Student: The target is a putative acetyltransferase from Pseudomonadota.

Its sequence is: MADASPVEANFADPTFLELVDLHLSAMREHSPPDSVHALGASGLAEDGTSAFVILQDGRAVSMGALRQVDEGTFEIKSMRTHPHHLGQGHGRSMLEHLIARAAALSARRVSLETGSGLAFEPALALYRSRGFVPGPAFGNYEATAFNQFLHLDLTPDTEFPA

The starting minibinder is: QRPKSPRERKRDLLAALRFLDEAAEEAERRMPPERARRVTRFLMELYAFFHQLGALDKFEAFARRYFDRQLEEAEEEAAN

A model of the two together, with the target as the first chain:
């Protein structure tokens, strides 16, 4: 199968932009209007955020992003695999890449915010299988009945921030 | 013509991407799904073309004219 590692997103690549749009549409469809925190392409291009893709046959088939929240915490955002390319391990490959990048940047913790409901269960299963655990809201997020926060400690003696 | 600075290029990039983000959302809201996908795909290709030319500062004017025409056509079709 493809042995492509994630690479930096190319903001001139229409297949990447299509994947971003697909992700935004899915978030709007499955989230209350005031709970859509997904970044558009402009947000992904801003300083402080790094976007990555997996390319297959020259097309972006999976994406993910890493955004610095504070000195020790990085947030995973924009995880999306194209529906025609599910079941090929792309989500896991992207997750491992983002964790490795955060570790290389001396992150103490990798965190994420996600929603509730059937549409979010595949991603939750992936995060839990990698060792992410439930925890408090982080950054500027407020906890609601809809959202969930998961964290991965990148140091053996890391404390959970409150 | 003088080359743009990295800061100017970043500004133009972000503005063009912001337009794409907003246009895609508006198309999804105001057009039939097949038209919305076609319009959004075309805008992304147009963006890529202007990006290749180093002329993203000119992208929005062309993209807005195209988008407004597509919206008008979608509304005319719905009225029939």
């Amino acid at each position: 199968m493809a042995d492509a590692s994630p690479v930096e997103a190319n903001f001139a690549d229409p297949t990447f932009l299509e994947l971003v749009d697909l992700h935004l549409s899915a978030m709007r469809e499955h989230s209350p209007p005031d709970s859509v925190h997904a970044l558009g392409a402009s947000g992904l291009a801003e300083d402080g955020t790094s976007a990555f893709v997996i390319l297959q046959d020259g097309r972006a088939v999976s994406m993910g992003a890493l955004r610095q929240v504070d000195e020790g915490t990085f947030e995973i955002k924009s995880m999306r695999t194209h529906p025609h390319h599910l079941g090929q391990g792309h989500g896991r490959s992207m997750l491992e890449h983002l964790i490795a990048r955060a570790a290389a940047l001396s992150a103490r913790r990798v965190s994420l915010e996600t929603g509730s409901g059937l549409a979010f269960e595949p991603a939750l299963a992936l995060y839990r299988s990698r060792g992410f655990v439930p925890g408090p809201a982080f950054g500027n997020y407020e906890a609601t009945a809809f959202n969930q926060f998961l964290h991965l400690d990148l140091t053996p003696d890391t404390e959970f921030p409150a | 013509q003088r080359p743009k600075s990295p800061r100017e290029r970043k500004r133009d990039l972000l503005a063009a991407l912001r337009f794409l983000d907003e246009a895609a959302e508006e198309a999804e809201r105001r057009m039939p799904p097949e038209r919305a996908r076609r319009v959004t795909r075309f805008l992304m290709e147009l963006y890529a073309f202007f990006h290749q030319l180093g002329a993203l500062d000119k992208f929005e004017a062309f993209a807005r004219r195209y988008f407004d025409r597509q919206l008008e056509e979608a509304e005319e079709e719905a009225a029939n």

Tutor: All structures here are computed, and every verdict on binding comes from prediction rather than measurement.

Student: What happens when the binder's glutamate 25 goes to asparagine?

Tutor: The predicted effect is negative. Glu25, on the first helix, rests against the target's Arg28, while asparagine finds no lasting contact. Being shorter and uncharged, it probably suits that arginine less well.

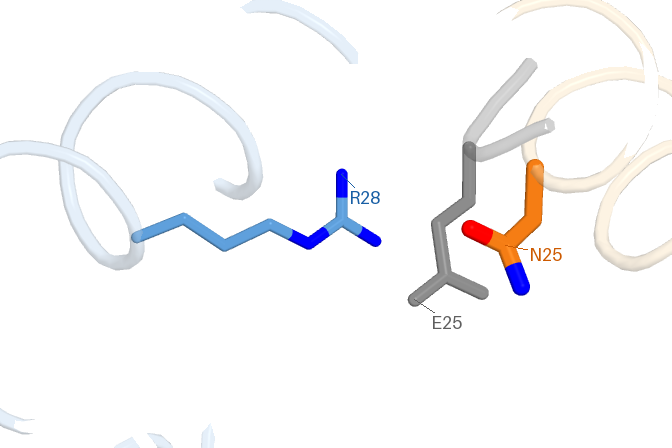
Glutamate 25 to asparagine beside the target's Arg28, with the old side chain gray, the new one orange and target residues blue. Dashes in these pictures mark polar contacts in a single prediction; the text goes by what most predictions agree on, which may be fewer bonds.

Student: And lysine 10 to leucine?

Tutor: Predicted affinity is far lower than for the incumbent, still the starting design. Lys10 hydrogen-bonds to the backbone of the target's Ala45 and forms a salt bridge with its Asp47. Leucine can do neither, which may be why the variant cannot be placed reliably.

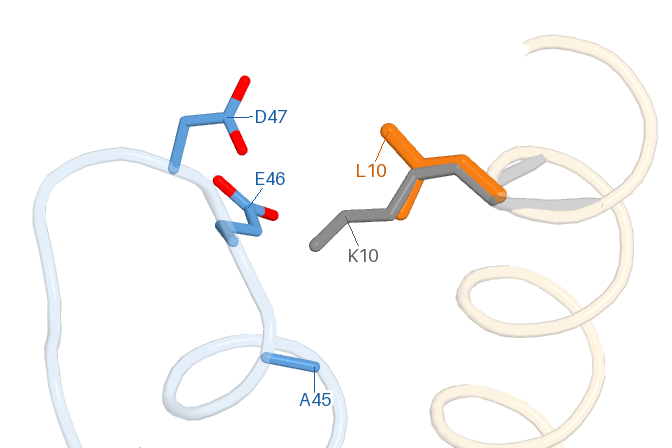
Lysine 10 to leucine, overlaid on the incumbent's pose, with the target's Ala45, Glu46 and Asp47.

Student: How about lysine 10 to asparagine, arginine 18 to glutamate and leucine 20 to valine together?

Tutor: That variant comes out behind in the prediction. Asn10 loses the lysine's links to the target's Ala45 and Asp47, perhaps for lack of reach. The binder's Arg18 and Leu20 only graze the target to begin with, so I suspect position 10, though the mutations are not separated.

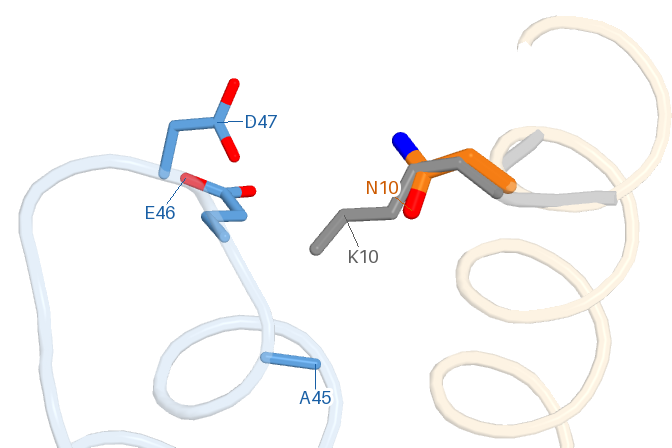
Lysine 10 to asparagine near the target's Ala45, Glu46 and Asp47.

Student: What of leucine 17 to aspartate, aspartate 21 to serine and alanine 24 to proline?

Tutor: They are expected to reduce affinity sharply, and no dependable pose emerges. In the incumbent, the binder's Leu17 nestles against the target's Phe11, Ala41 and Ser42, while the binder's Asp21 hydrogen-bonds to Ser42 and the backbone of Ala41 and Ser42. Burying a charge, shortening that hydrogen-bonding side chain and putting proline in a helix could each do harm.

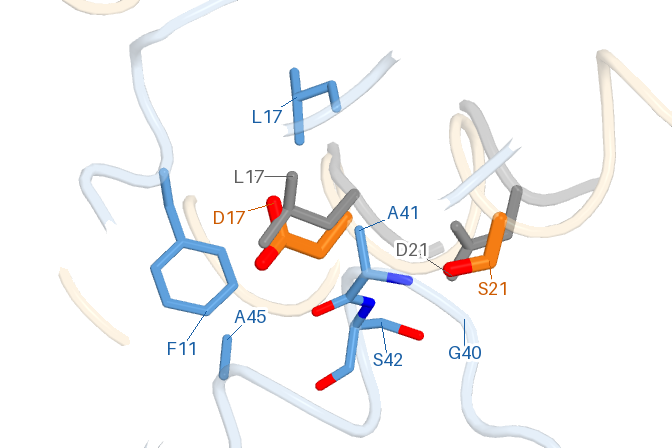
Leucine 17 to aspartate and aspartate 21 to serine, overlaid on the incumbent's pose, with target residues including Phe11, Ala41 and Ser42.

Student: Threonine 40 to methionine?

Tutor: This comes out ahead in the prediction and becomes the incumbent. Both side chains, on the second helix, merely brush the target's Asp21, and the two chains' Asp21 residues now lie close despite their like charge. The contacts don't explain the gain.

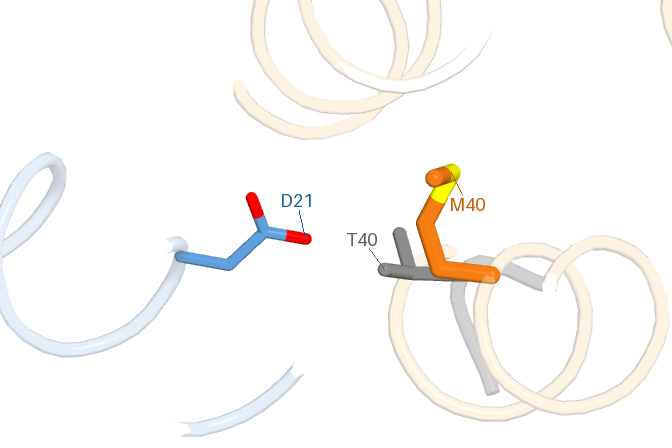
Threonine 40 to methionine beside the target's Asp21.

Student: What does leucine 17 to phenylalanine do?

Tutor: It is expected to hurt badly, leaving the binder's placement uncertain. Phenylalanine is hydrophobic too, but its rigid ring may not fit where leucine sits among the target's Phe11, Ala41 and Ser42.

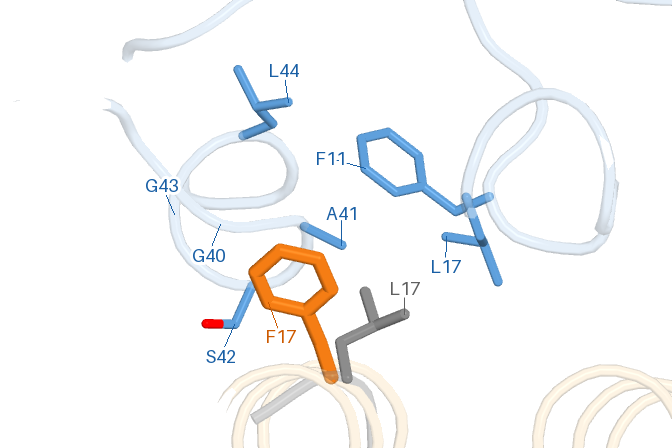
Leucine 17 to phenylalanine, overlaid on the incumbent's pose, with target residues including Phe11, Ala41 and Ser42.

Student: Suppose we combine alanine 24 to serine, methionine 44 to isoleucine and histidine 51 to tyrosine.

Tutor: Predicted affinity is higher, and all three mutations carry forward. Where alanine hardly reaches the target, Ser24 hydrogen-bonds to its Asp21 and Arg28. Ile44 keeps methionine's packing against the target's Leu17 and Glu18 and adds Pro14. Tyr51 lies against the target's Ala12, as histidine does. The added hydrogen bonds and packing are both plausible causes, but no single mutation can take the credit.

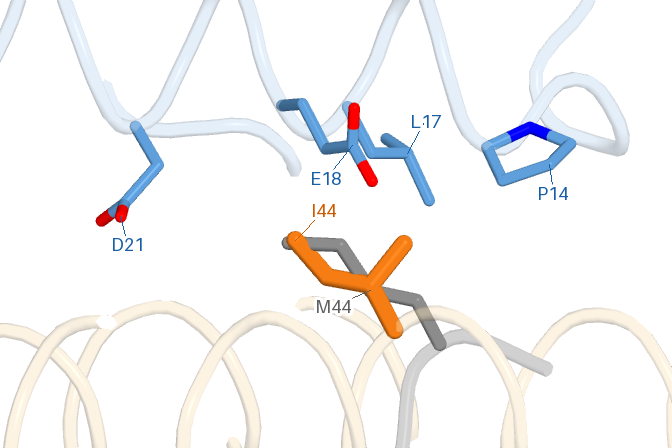
Methionine 44 to isoleucine among the target's Pro14, Leu17, Glu18 and Asp21.

Student: And leucine 17 to glutamine?

Tutor: The predicted effect is strongly negative, with no trustworthy pose. The incumbent's leucine now meets the target's own Leu17 as well as Phe11, Ala41 and Ser42. Glutamine is similar in size but polar, so together with phenylalanine it suggests that this spot needs both the right shape and a nonpolar surface.

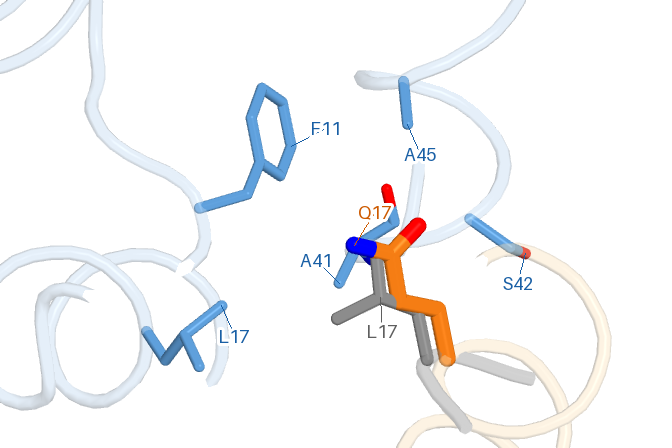
Leucine 17 to glutamine with the target's Phe11, Leu17, Ala41, Ser42 and Ala45.

Student: How does leucine 13 to tyrosine fare?

Tutor: It comes out behind in the prediction. Leucine only skims the target's Phe11, whereas tyrosine presses against Phe11 and Ala45. However, the binder's Lys10 loses its hydrogen bond to the Ala45 backbone, so the ring may gain packing at the expense of something more useful.

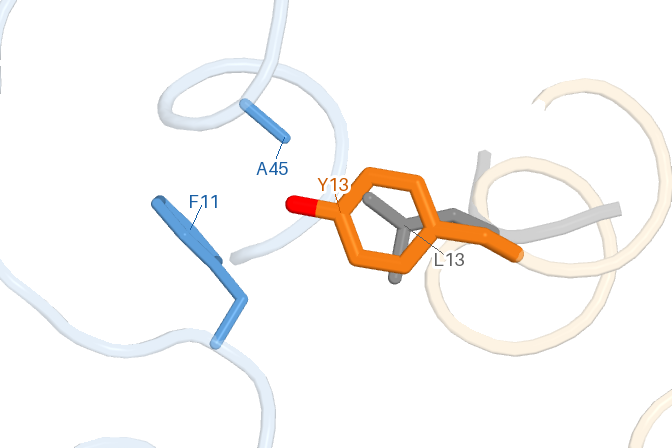
Leucine 13 to tyrosine beside the target's Phe11 and Ala45.

Student: Alanine 48 to valine?

Tutor: Predicted affinity is essentially unchanged, so alanine stays. Either residue sits against the target's Pro14, and the extra bulk seems tolerated without being useful.

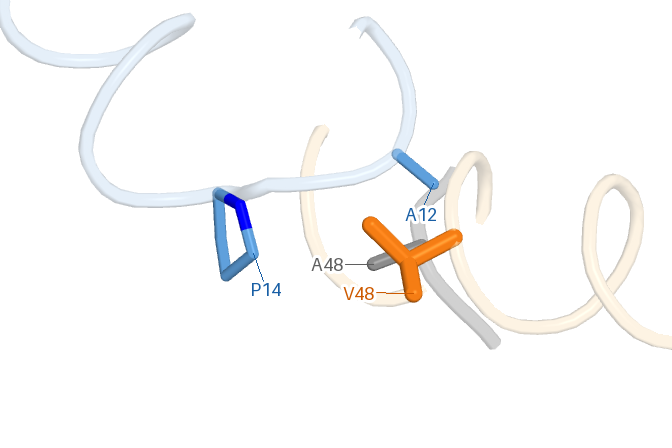
Alanine 48 to valine near the target's Ala12 and Pro14.

Student: What about leucine 14 to asparagine, leucine 17 to asparagine and glutamate 45 to asparagine?

Tutor: That variant falls far behind in the prediction, and its position on the target is unresolved. The original side chains at 14 and 45 lean on the target's Ala45 and Pro14 respectively, and the binder's Leu17 covers the patch around Phe11. Given the glutamine result, a polar residue at 17 might be enough to explain this, though the others may contribute.

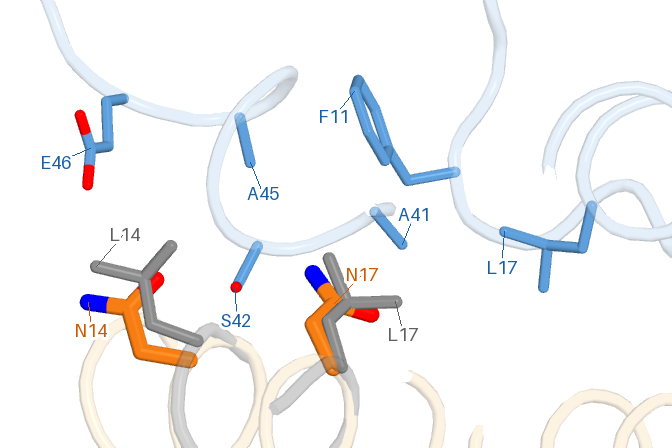
Leucine 17 to asparagine and leucine 14 to asparagine, with target residues including Phe11, Ala45 and Glu46.

Student: And lysine 10 to glutamine?

Tutor: The predicted effect is neutral, and lysine is kept. Glutamine gives up the salt bridge to the target's Asp47 but preserves the hydrogen bond to the Ala45 backbone. Leucine cannot make that bond and asparagine does not hold it, so a long hydrogen-bond donor seems to matter more than charge.

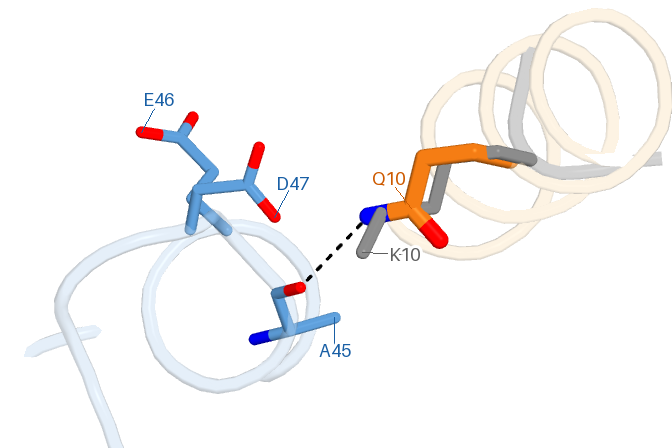
Lysine 10 to glutamine with the target's Ala45, Glu46 and Asp47.

Student: What does arginine 18 to serine do?

Tutor: It draws level with the incumbent in the prediction and is not adopted. Arginine lies against the target's Ser42 and serine scarcely touches it, so that packing appears dispensable.

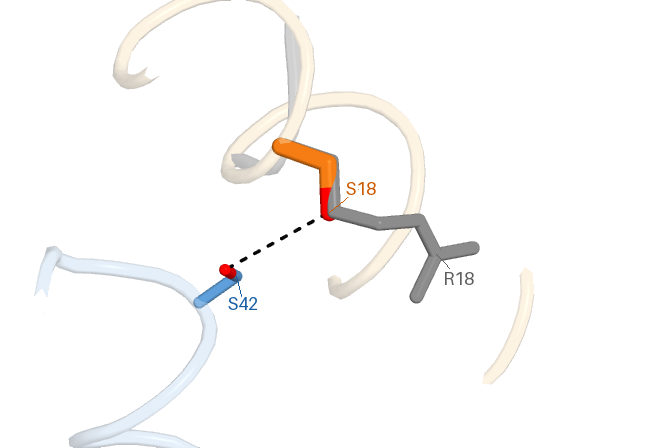
Arginine 18 to serine beside the target's Ser42.

Student: Glutamate 28 to aspartate?

Tutor: This is expected to enhance affinity, and the variant becomes the incumbent. Asp28 keeps the salt bridge to the target's Arg28, and in place of packing against that arginine it touches and hydrogen-bonds to Ser25. The binder's Ser24 adds a backbone hydrogen bond with Arg28, Glu25 settles against the same arginine, and Met40 now meets the target's Asp21. The shorter acid may let this end of the interface close more snugly.

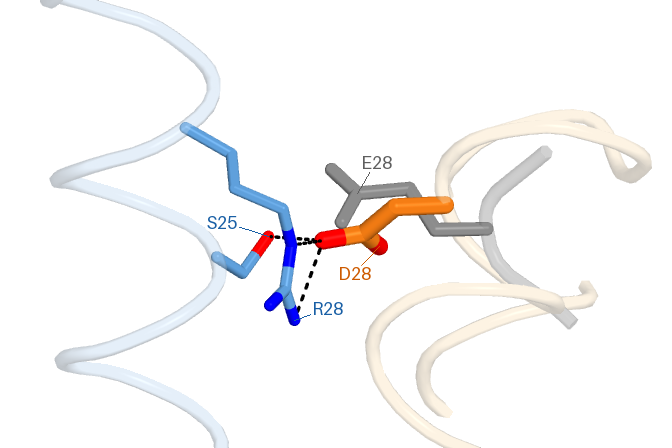
Glutamate 28 to aspartate with the target's Ser25 and Arg28.

Student: How about glutamate 45 to serine?

Tutor: The prediction shows no real difference, so glutamate remains. Serine loses the contact with the target's Pro14, perhaps cheaply because the binder's Ile44 and Ala48 also cover that proline.

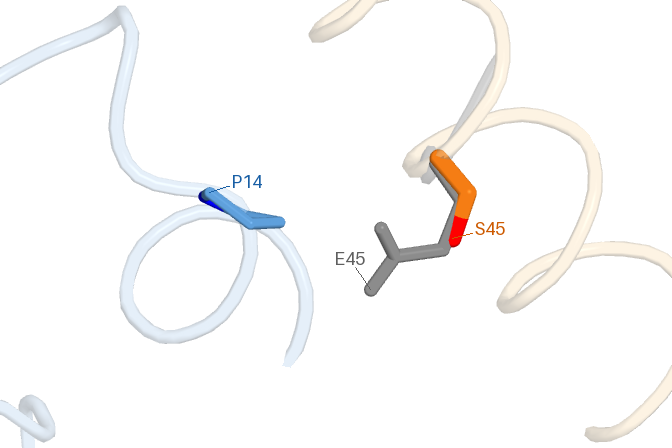
Glutamate 45 to serine near the target's Pro14.

Student: And tyrosine 51 to phenylalanine?

Tutor: Predicted affinity holds steady, and tyrosine stays. Both rings rest on the target's Ala12, suggesting that the hydroxyl adds little.

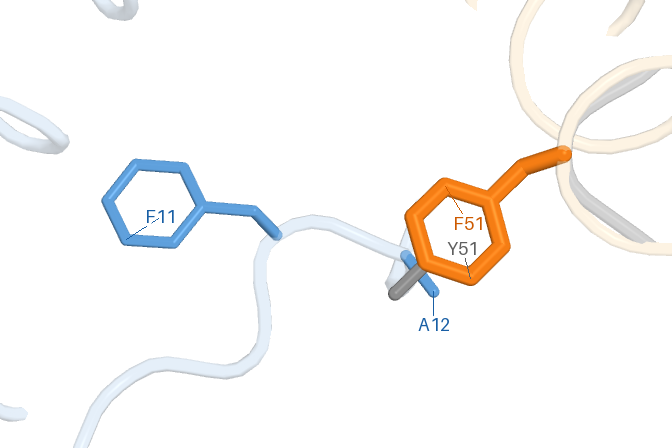
Tyrosine 51 to phenylalanine beside the target's Phe11 and Ala12.

Student: What happens with arginine 37 to methionine, isoleucine 44 to methionine and glutamate 45 to methionine?

Tutor: Predicted affinity is much lower. Met37 loses arginine's salt bridge to the target's Asp21 and its hydrogen bond to Ser25. Met44 shifts from the target's Pro14 toward Asp21, and Met45 leaves Pro14 too. The binder's Ser24 backbone bond and Met40 packing also disappear. Since serine is tolerated at 45 and earlier incumbents carry Met44, losing Arg37 is a reasonable suspect, but uncovering Pro14 could matter as well.

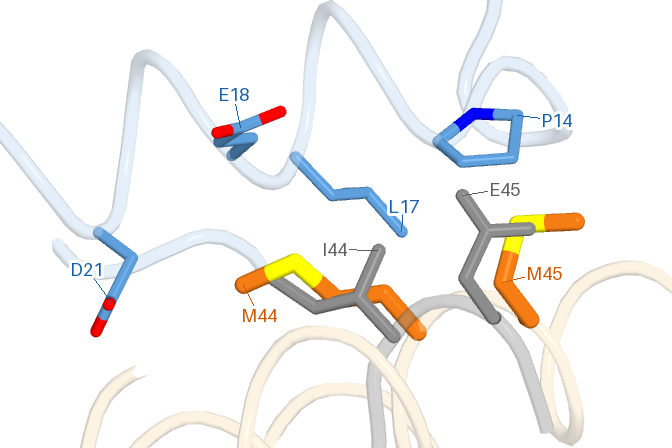
Isoleucine 44 to methionine and glutamate 45 to methionine, with the target's Pro14, Leu17, Glu18 and Asp21.

Student: Which design is best overall?

Tutor: The incumbent that gains Asp28, which also carries Ser24, Met40, Ile44 and Tyr51. Its predicted affinity is far higher than the starting design's, and its modelled interface is confident.

Its sequence is: QRPKSPRERKRDLLAALRFLDEASEEADRRMPPERARRVMRFLIELYAFFYQLGALDKFEAFARRYFDRQLEEAEEEAAN

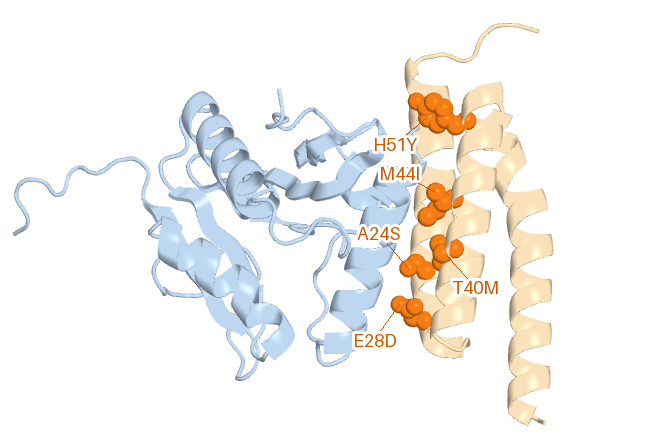
The final complex, with the target pale blue, the binder pale orange and side chains that differ from the start as orange spheres.

Student: So what does this target want from a binder?

Tutor: On the first helix, the predictions favor leucine at 17 against the target's Phe11, Leu17, Ala41 and Ser42, and a long donor at 10, lysine or glutamine, for the Ala45 backbone. The binder's Asp21 holds the target's Ala41 and Ser42 by hydrogen bonds, though it is never changed alone.

Around the target's Asp21, Ser25 and Arg28, they favor polar partners: glutamate at 25, aspartate at 28 and, on evidence from combined mutations, serine at 24 and arginine at 37.

On the second helix, methionine is preferred to threonine at 40. The best design also places Ile44 and a small residue at 48 against the target's Pro14, an aromatic ring at 51 against Ala12, and the unvaried Tyr47 against Phe11. Positions 18 and 45 each accept serine.

The predictions argue against polar or bulky aromatic residues at 17, leucine or a short side chain at 10, asparagine at 25, and a large ring at 13 that may disturb the hydrogen bond to the target's Ala45.